Designing a minibinder against a Mesorhizobium HNH nuclease domain-containing protein

The target is an HNH nuclease domain-containing protein from Mesorhizobium.

Target sequence: MAGGGLMVKSTLPPRFKFSSAPRFKAIEVKTNTGRHRISPRKRGYDARWDRLAMAFRRANPYCRFCEQEGRDGLADVTDHILPAHEYPDLRYVWSNFQSLCSFHHDNLKQKLEHYARKNGLLDKLAEWSADPDSRPVHLRPIPK

Starting binder: NLPGENMTPEEIAEYKEVFADIDAMINYYHDLLDAGEITADEAAQILEVLEDEVIAIQAITAGNPKFLRLTIRLNRLLDELKEAIEAAA

Predicted complex (target, then binder):
Amino acid sequence: MAGGGLMVKSTLPPRFKFSSAPRFKAIEVKTNTGRHRISPRKRGYDARWDRLAMAFRRANPYCRFCEQEGRDGLADVTDHILPAHEYPDLRYVWSNFQSLCSFHHDNLKQKLEHYARKNGLLDKLAEWSADPDSRPVHLRPIPK
Amino acid sequence: NLPGENMTPEEIAEYKEVFADIDAMINYYHDLLDAGEITADEAAQILEVLEDEVIAIQAITAGNPKFLRLTIRLNRLLDELKEAIEAAA
Repeated sequence: MAGGGLMVKSTLPPRFKFSSAPRFKAIEVKTNTGRHRISPRKRGYDARWDRLAMAFRRANPYCRFCEQEGRDGLADVTDHILPAHEYPDLRYVWSNFQSLCSFHHDNLKQKLEHYARKNGLLDKLAEWSADPDSRPVHLRPIPK
Repeated sequence: NLPGENMTPEEIAEYKEVFADIDAMINYYHDLLDAGEITADEAAQILEVLEDEVIAIQAITAGNPKFLRLTIRLNRLLDELKEAIEAAA
């Protein structure tokens, strides 16, 4: 147990998919050029989220709610089915995403989240997103 | 949009090995950072590569619930490494 994680690392495979980092003895020396510095202007920027969300929309190019309503709408945003604030462990988890157009994201999804928060039903958002007939009655699609 | 829904047991086992390899790599570089063996800037470059590997494995496996807990764990480990990098910068 002494040293903890360092001795565990000795069991790592010698070859990783990230071949440049663990196999190279030459680690890029910090040049202090500023281009690798984290600036105050980038503190709110989430580059991981941007790359993940874009990858998701490439694989899921249509608005889920439009498709459920029988329309072809293009995705404008990658939406967290369960909101990231209340479910931080799911913030970067692909199975908690859906593609939505701006209209559905800013209207129907916001209404579902608001109702869920008001009534303690956030855990129903996955069901409501997958099955429009499971939604609160006033948020279900209009019949035919 | 159900990637990995119909994996064979052999495919599941193979991808679990990939999850374990990524897990071990994240922990390894976190330990190197904590020991001062790599700098915060070097660790940040490594983190970006590890983030992209986690994105790639999710795109393949997200439709299979056997990988949900492993996915949550990898993303938590990435967050922890990022926090350690920021503290060391």

All structures and outcomes here are computed, not measured, and real binding may differ.

1. Would passing over the binder mutations L78Y and D79E mean missing a better binder? Result: No, predicted binding falls far below that of the start, our running best. In helix 3, Leu78 rests against target Arg48 and Asp79 forms a salt bridge with it. Both replacements are larger and may crowd that arginine, but the mutant cannot be placed reliably on the target.

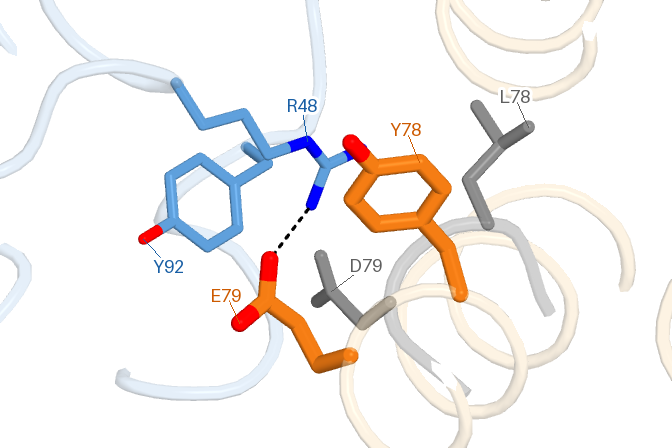
L78Y and D79E beside target Arg48 and Tyr92, with old side chains gray, new ones orange and target residues blue. Dashes in these pictures mark polar contacts in a single prediction; some don't hold up in repeat predictions, and the text doesn't count them.

2. Does D52A strengthen, weaken or preserve binding? Result: It weakens it greatly, by this estimate. Asp52 in helix 2 pairs with target Arg51, whereas small, neutral alanine holds no lasting contact. The binder moves and gains polar contacts with target Arg48, which apparently cannot replace the lost salt bridge.

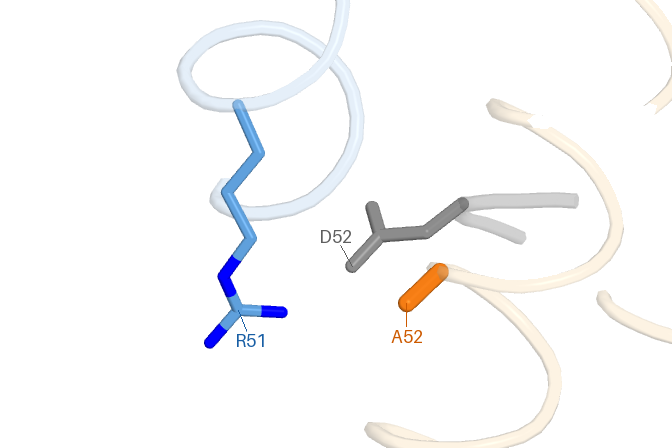
D52A with target Arg51.

3. Do N27E and E51D make a better binder? Result: No, a far worse one is predicted. Position 27 in helix 1 stays off the target. Glu51 in helix 2 lies along target Arg48 and pairs with Arg51; the shorter aspartate forms salt bridges with both, in a shifted pose. These contacts do not explain the loss, and neither mutation can be singled out.

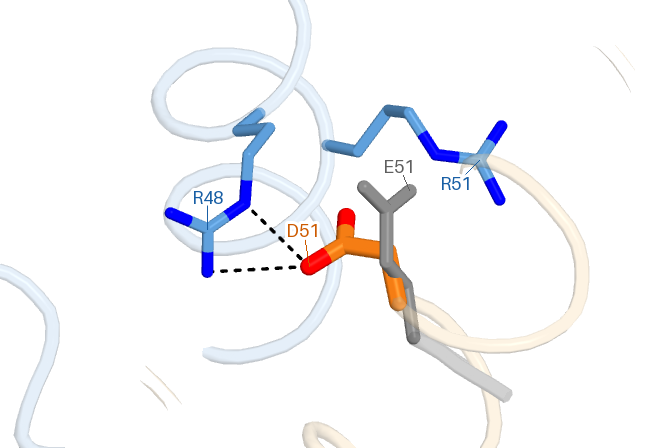
E51D with target Arg48 and Arg51.

4. Is M25Q positive, negative or null for affinity? Result: Null, as modelled, so the running best stands. Met25 in helix 1 leans on target Phe18, while the polar glutamine only grazes target Arg23. As the binder shifts, its Glu53 pairs with that arginine, perhaps offsetting the lost hydrophobic contact.

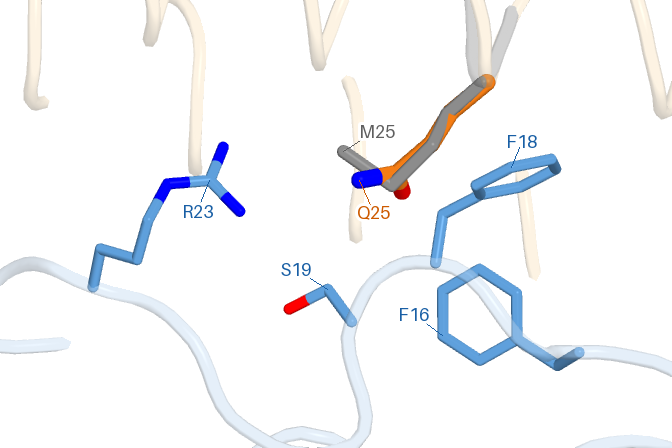
M25Q with target Phe18 and Arg23, the old binder overlaid on the new pose.

5. Are Y28F and L50Y worth making? Result: Probably not; binding is predicted to fall sharply. Losing its hydroxyl, residue 28 in helix 1 moves from target Leu12 to Pro13. Residue 50 in helix 2, previously without a stable contact, reaches target Phe16. The rearrangement adds hydrophobic contacts but breaks the salt bridge from binder Glu48 to target Arg51, which may matter more.

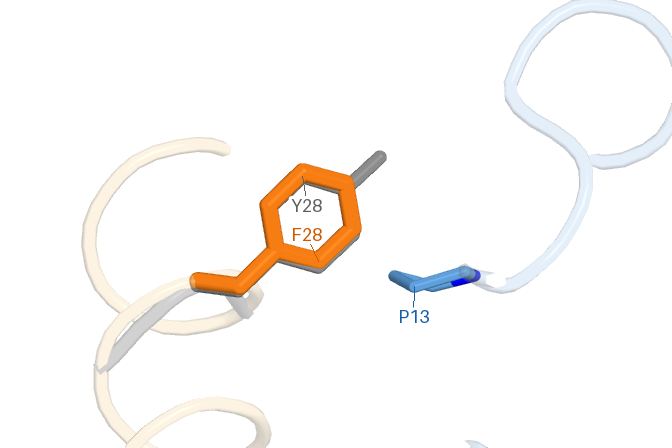
Y28F with target Pro13, the old binder overlaid on the new pose.

6. What binding outcome follows from I72L and D79T? Result: Severely impaired binding is predicted. In helix 3, Ile72 touches target Asp89 and Leu90, but leucine keeps only Asp89. Neutral Thr79 gives up the salt bridge to target Arg48, and binder Arg76 loses its own to Asp89. Losing both charge pairs is a plausible cause.

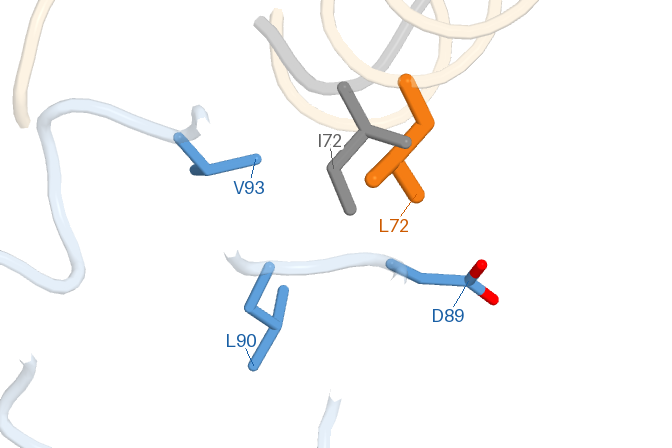
I72L with target Asp89, Leu90 and Val93.

7. Would skipping K82E mean missing a better binder? Result: Yes, it is predicted to bind better and becomes the running best. Lys82 in helix 3 has no lasting target contact, while glutamate settles against target Pro40 in a shifted pose. Swapping a positive charge for a negative one probably suits this arginine-rich region, although Glu82 forms no salt bridge here.

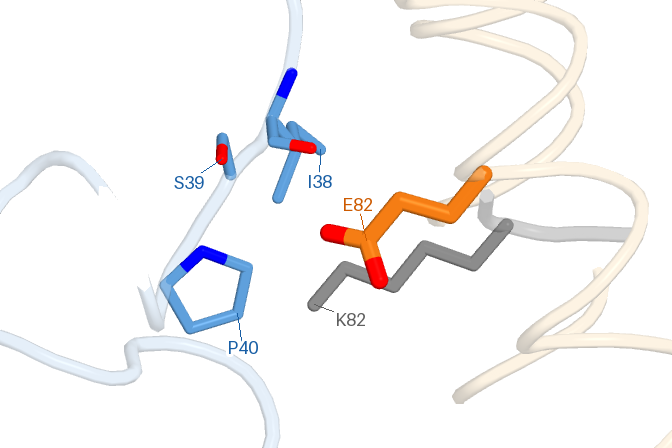
K82E with target Ile38, Ser39 and Pro40.

8. Do E86K and A89K strengthen, weaken or preserve binding? Result: They weaken it, by this estimate, relative to the K82E design. Neither position, in helix 3 and the tail beyond, holds the target before or after. Yet the binder shifts, and its Met25, Tyr29 and Glu42 lose target Phe24, Ile27 and Val29, respectively. Added positive charge may be unwelcome near a basic target.

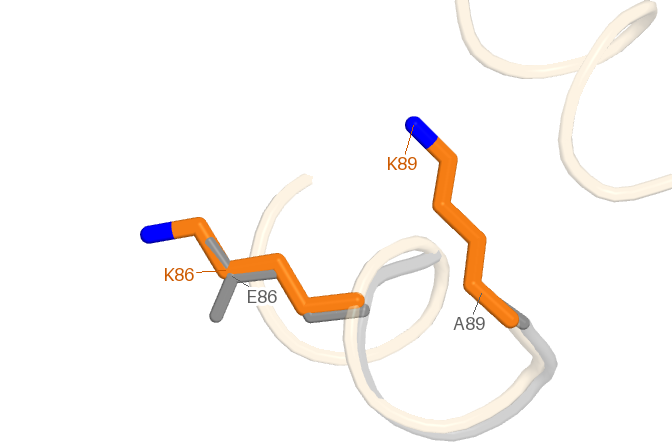
E86K and A89K, the old binder overlaid on the new pose, with no target residue near enough to draw.

9. Does A24M make a better binder? Result: No, the prediction is about the same, and it is not kept. Alanine and methionine at this helix 1 position both touch target Phe16, so the longer side chain finds no new partner.

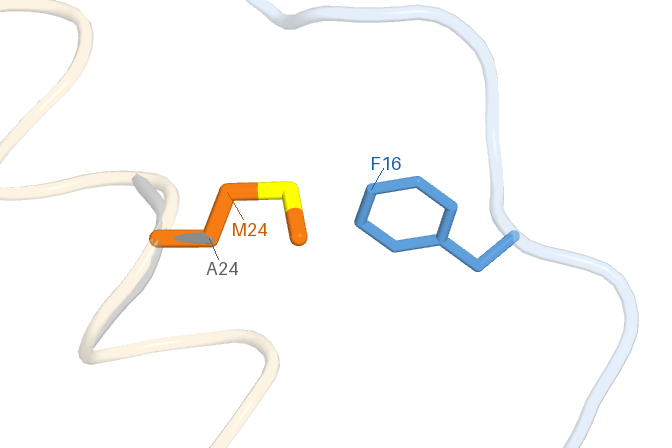
A24M with target Phe16, the old binder overlaid on the new pose.

10. Are Q58L and E86Q positive, negative or null for affinity? Result: Strongly negative, as modelled. Gln58 in helix 2 hydrogen-bonds to the backbone of target Tyr92 and Trp94 and lies against the Trp94 side chain. Leucine cannot make those bonds and only brushes both residues, while Gln86 gains faint contact with target Pro40 and Arg43. The missing hydrogen bonds are a likely cause, though the pair prevents a firm assignment.

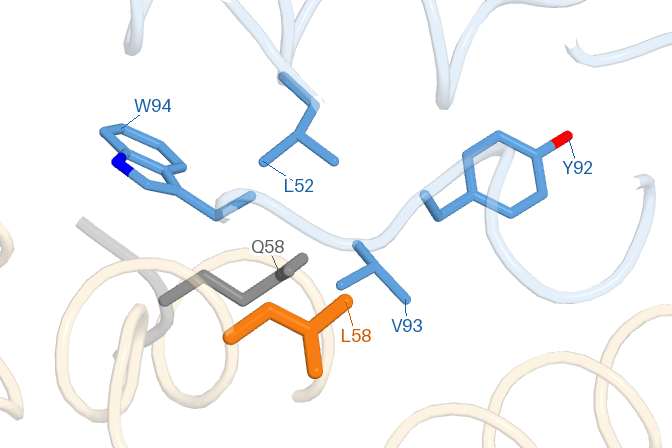
Q58L with target Tyr92, Val93 and Trp94.

11. Are M25W and A59I worth making? Result: Probably not; weaker binding is predicted. Met25 now sits against target Phe24, and tryptophan adds Leu12 and Phe16. Ile59 in helix 2 meets target Trp94, as alanine did. The extra bulk may displace the binder: despite new salt bridges from helix 3, helix 2 loses contacts with target Ile27 and Val29 and one salt bridge to Arg51.

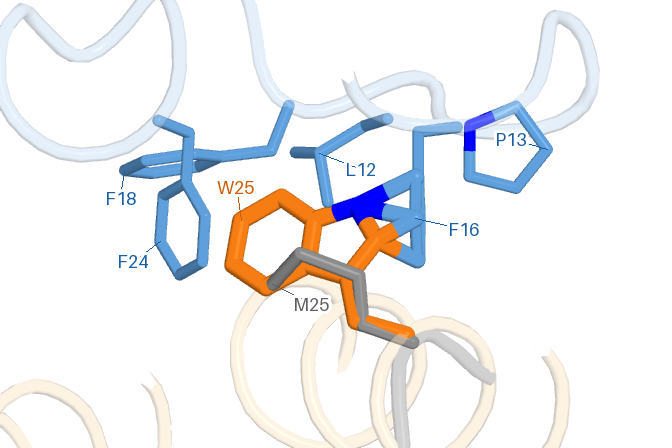
M25W with target Leu12, Phe16 and Phe24, the old binder overlaid on the new pose.

12. What binding outcome follows from E51W? Result: Impaired binding is predicted. Tryptophan spreads across target Ile38, Ala47, Arg48 and Arg51, but cannot form the glutamate's salt bridge to Arg51. A broader contact seems a poor substitute for the charge pair.

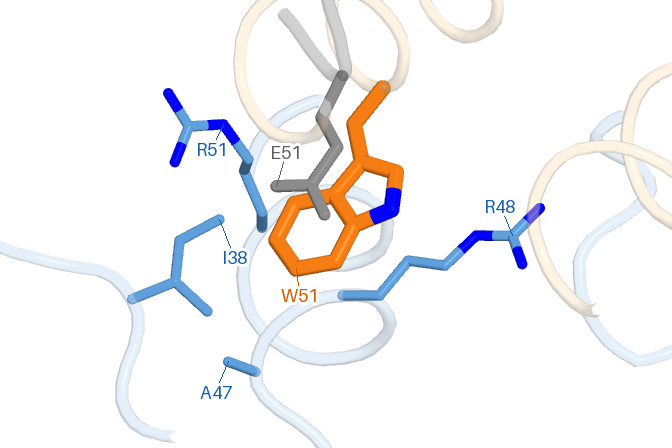
E51W with target Ile38, Ala47, Arg48 and Arg51.

13. Would leaving out E51N mean missing a better binder? Result: No, predicted binding declines. Asparagine still touches target Arg48 but, shorter and uncharged, loses Arg51. Binder Asn75 also loses its hydrogen bond to Arg48, and a new salt bridge from binder Glu82 to that arginine apparently does not compensate.

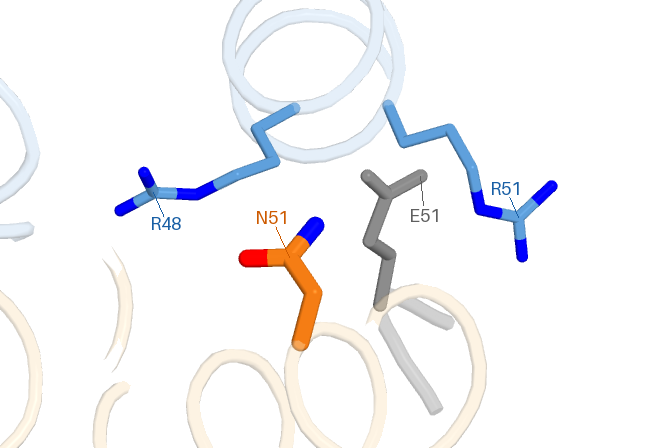
E51N with target Arg48 and Arg51.

14. Do L50F and E51Q strengthen, weaken or preserve binding? Result: They weaken it, by this estimate. Leu50 touches target Ile27 in the running best, and phenylalanine loses that contact. Gln51 keeps glutamate's reach but offers target Arg51 only a hydrogen bond. Either mutation could contribute, but the mutants at position 51 together suggest that both length and charge matter.

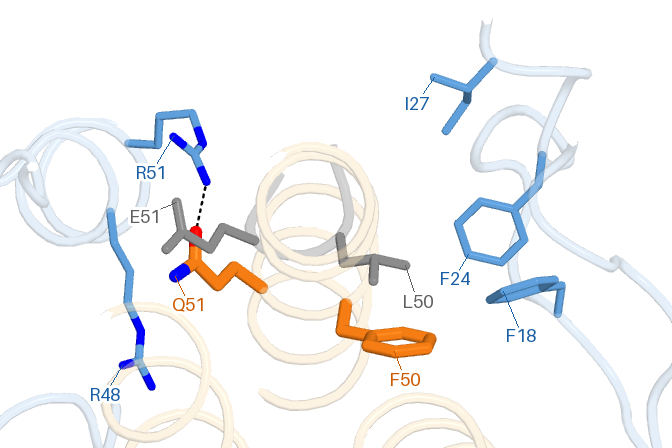
L50F and E51Q with target Ile27, Arg48 and Arg51.

15. Does E83D make a better binder? Result: No, it is predicted to be much the same, and is not kept. Glu83 in helix 3 has no stable partner, while aspartate pairs with target Arg41 as the pose shifts. A new salt bridge need not bring a gain.

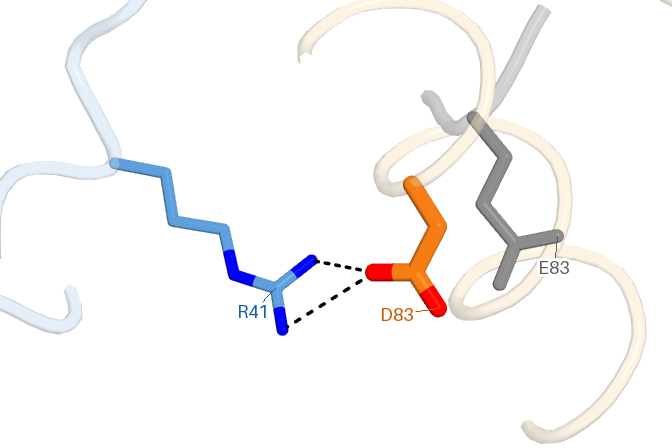
E83D with target Arg41.

16. Are E53R and A62G positive, negative or null for affinity? Result: Positive, as modelled, and both join K82E in the running best. Glu53 in helix 2 has no lasting contact, and arginine only skims target Ile27. In the following loop, Ala62 lies against target Trp94 and Ser95, which glycine scarcely reaches. Helix 1 also loses contacts with target Pro13 and Phe16. The contacts do not explain the gain, and neither mutation can claim it alone.

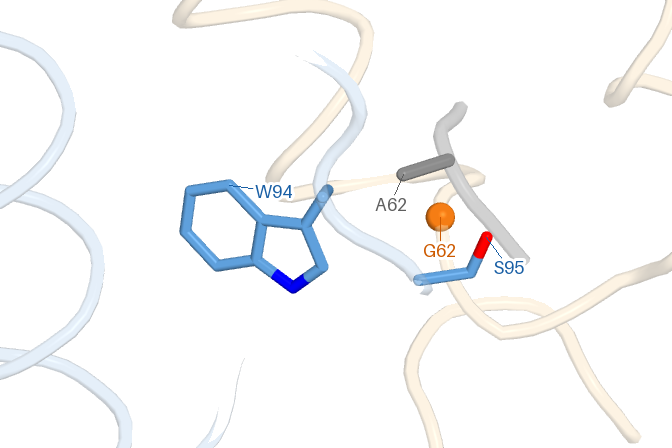
A62G with target Trp94 and Ser95.

17. Is A35I worth making? Result: Not for binding; little change is expected, so the running best stands. Neither side chain at this helix 1 position stays in touch with the target, so the added hydrophobic surface seems to go unused.

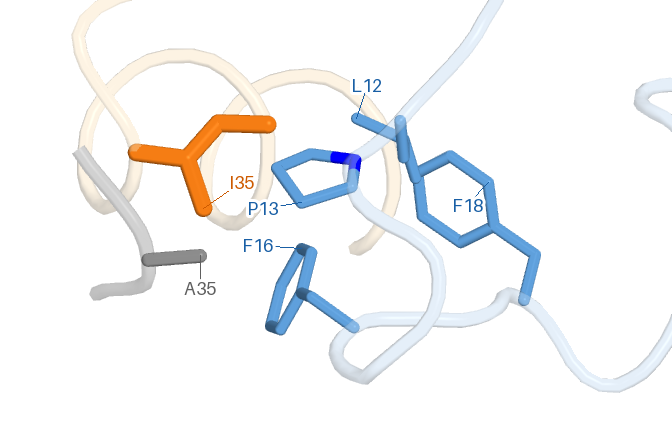
A35I with target Leu12, Pro13, Phe16 and Phe18.

18. What binding outcome follows from Q45E? Result: Essentially unchanged binding is predicted, and it is not kept. Gln45 in helix 2 touches target Val29 and Lys30 and hydrogen-bonds to the Lys30 backbone. Glutamate keeps that bond and the Val29 contact, which may be enough.

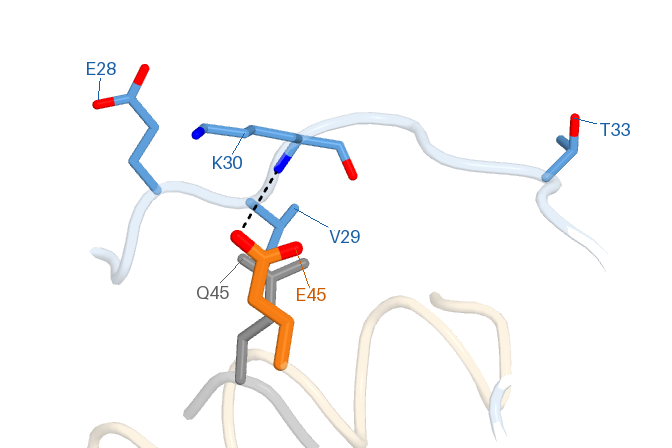
Q45E with target Val29 and Lys30.

The best design overall carries E53R, A62G and K82E, and is predicted to bind better than the start, with a confidently modelled interface.

Final binder: NLPGENMTPEEIAEYKEVFADIDAMINYYHDLLDAGEITADEAAQILEVLEDRVIAIQAITGGNPKFLRLTIRLNRLLDELEEAIEAAA

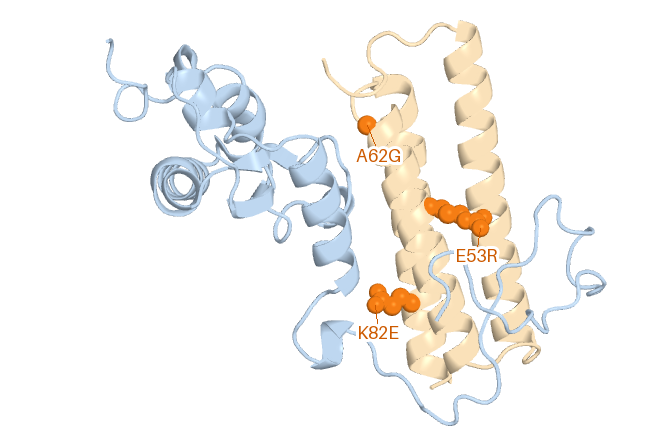
The final complex, target pale blue and binder pale orange, with side chains that differ from the start as orange spheres.

So what does this target want? The predictions favor acidic binder residues facing its arginines: Glu51 and Asp52 for target Arg51, and Asp79, beside Leu78, for target Arg48. Glutamate is also preferred to lysine at binder position 82. Along the target loop from Asp89 to Trp94, they favor binder Gln58 and Asn75 for backbone hydrogen bonds, Arg76 for a salt bridge, and Ala59, Thr71 and Ile72 for close nonpolar contact. Binder Met25, Tyr28, Tyr29, Ile46, Val49 and Leu50 supply a hydrophobic face for the target stretch from Leu12 to Val29. Several of these residues were never varied alone, or at all, so their case rests largely on modelled contacts.

The predictions argue against removing the charge at binder positions 51 and 52. Less firmly, since the mutations came in pairs, they discourage replacing Gln58 or Asp79, enlarging Leu50, or adding lysines at the binder's C-terminal end. Extra contacts alone are no reason to expect tighter binding.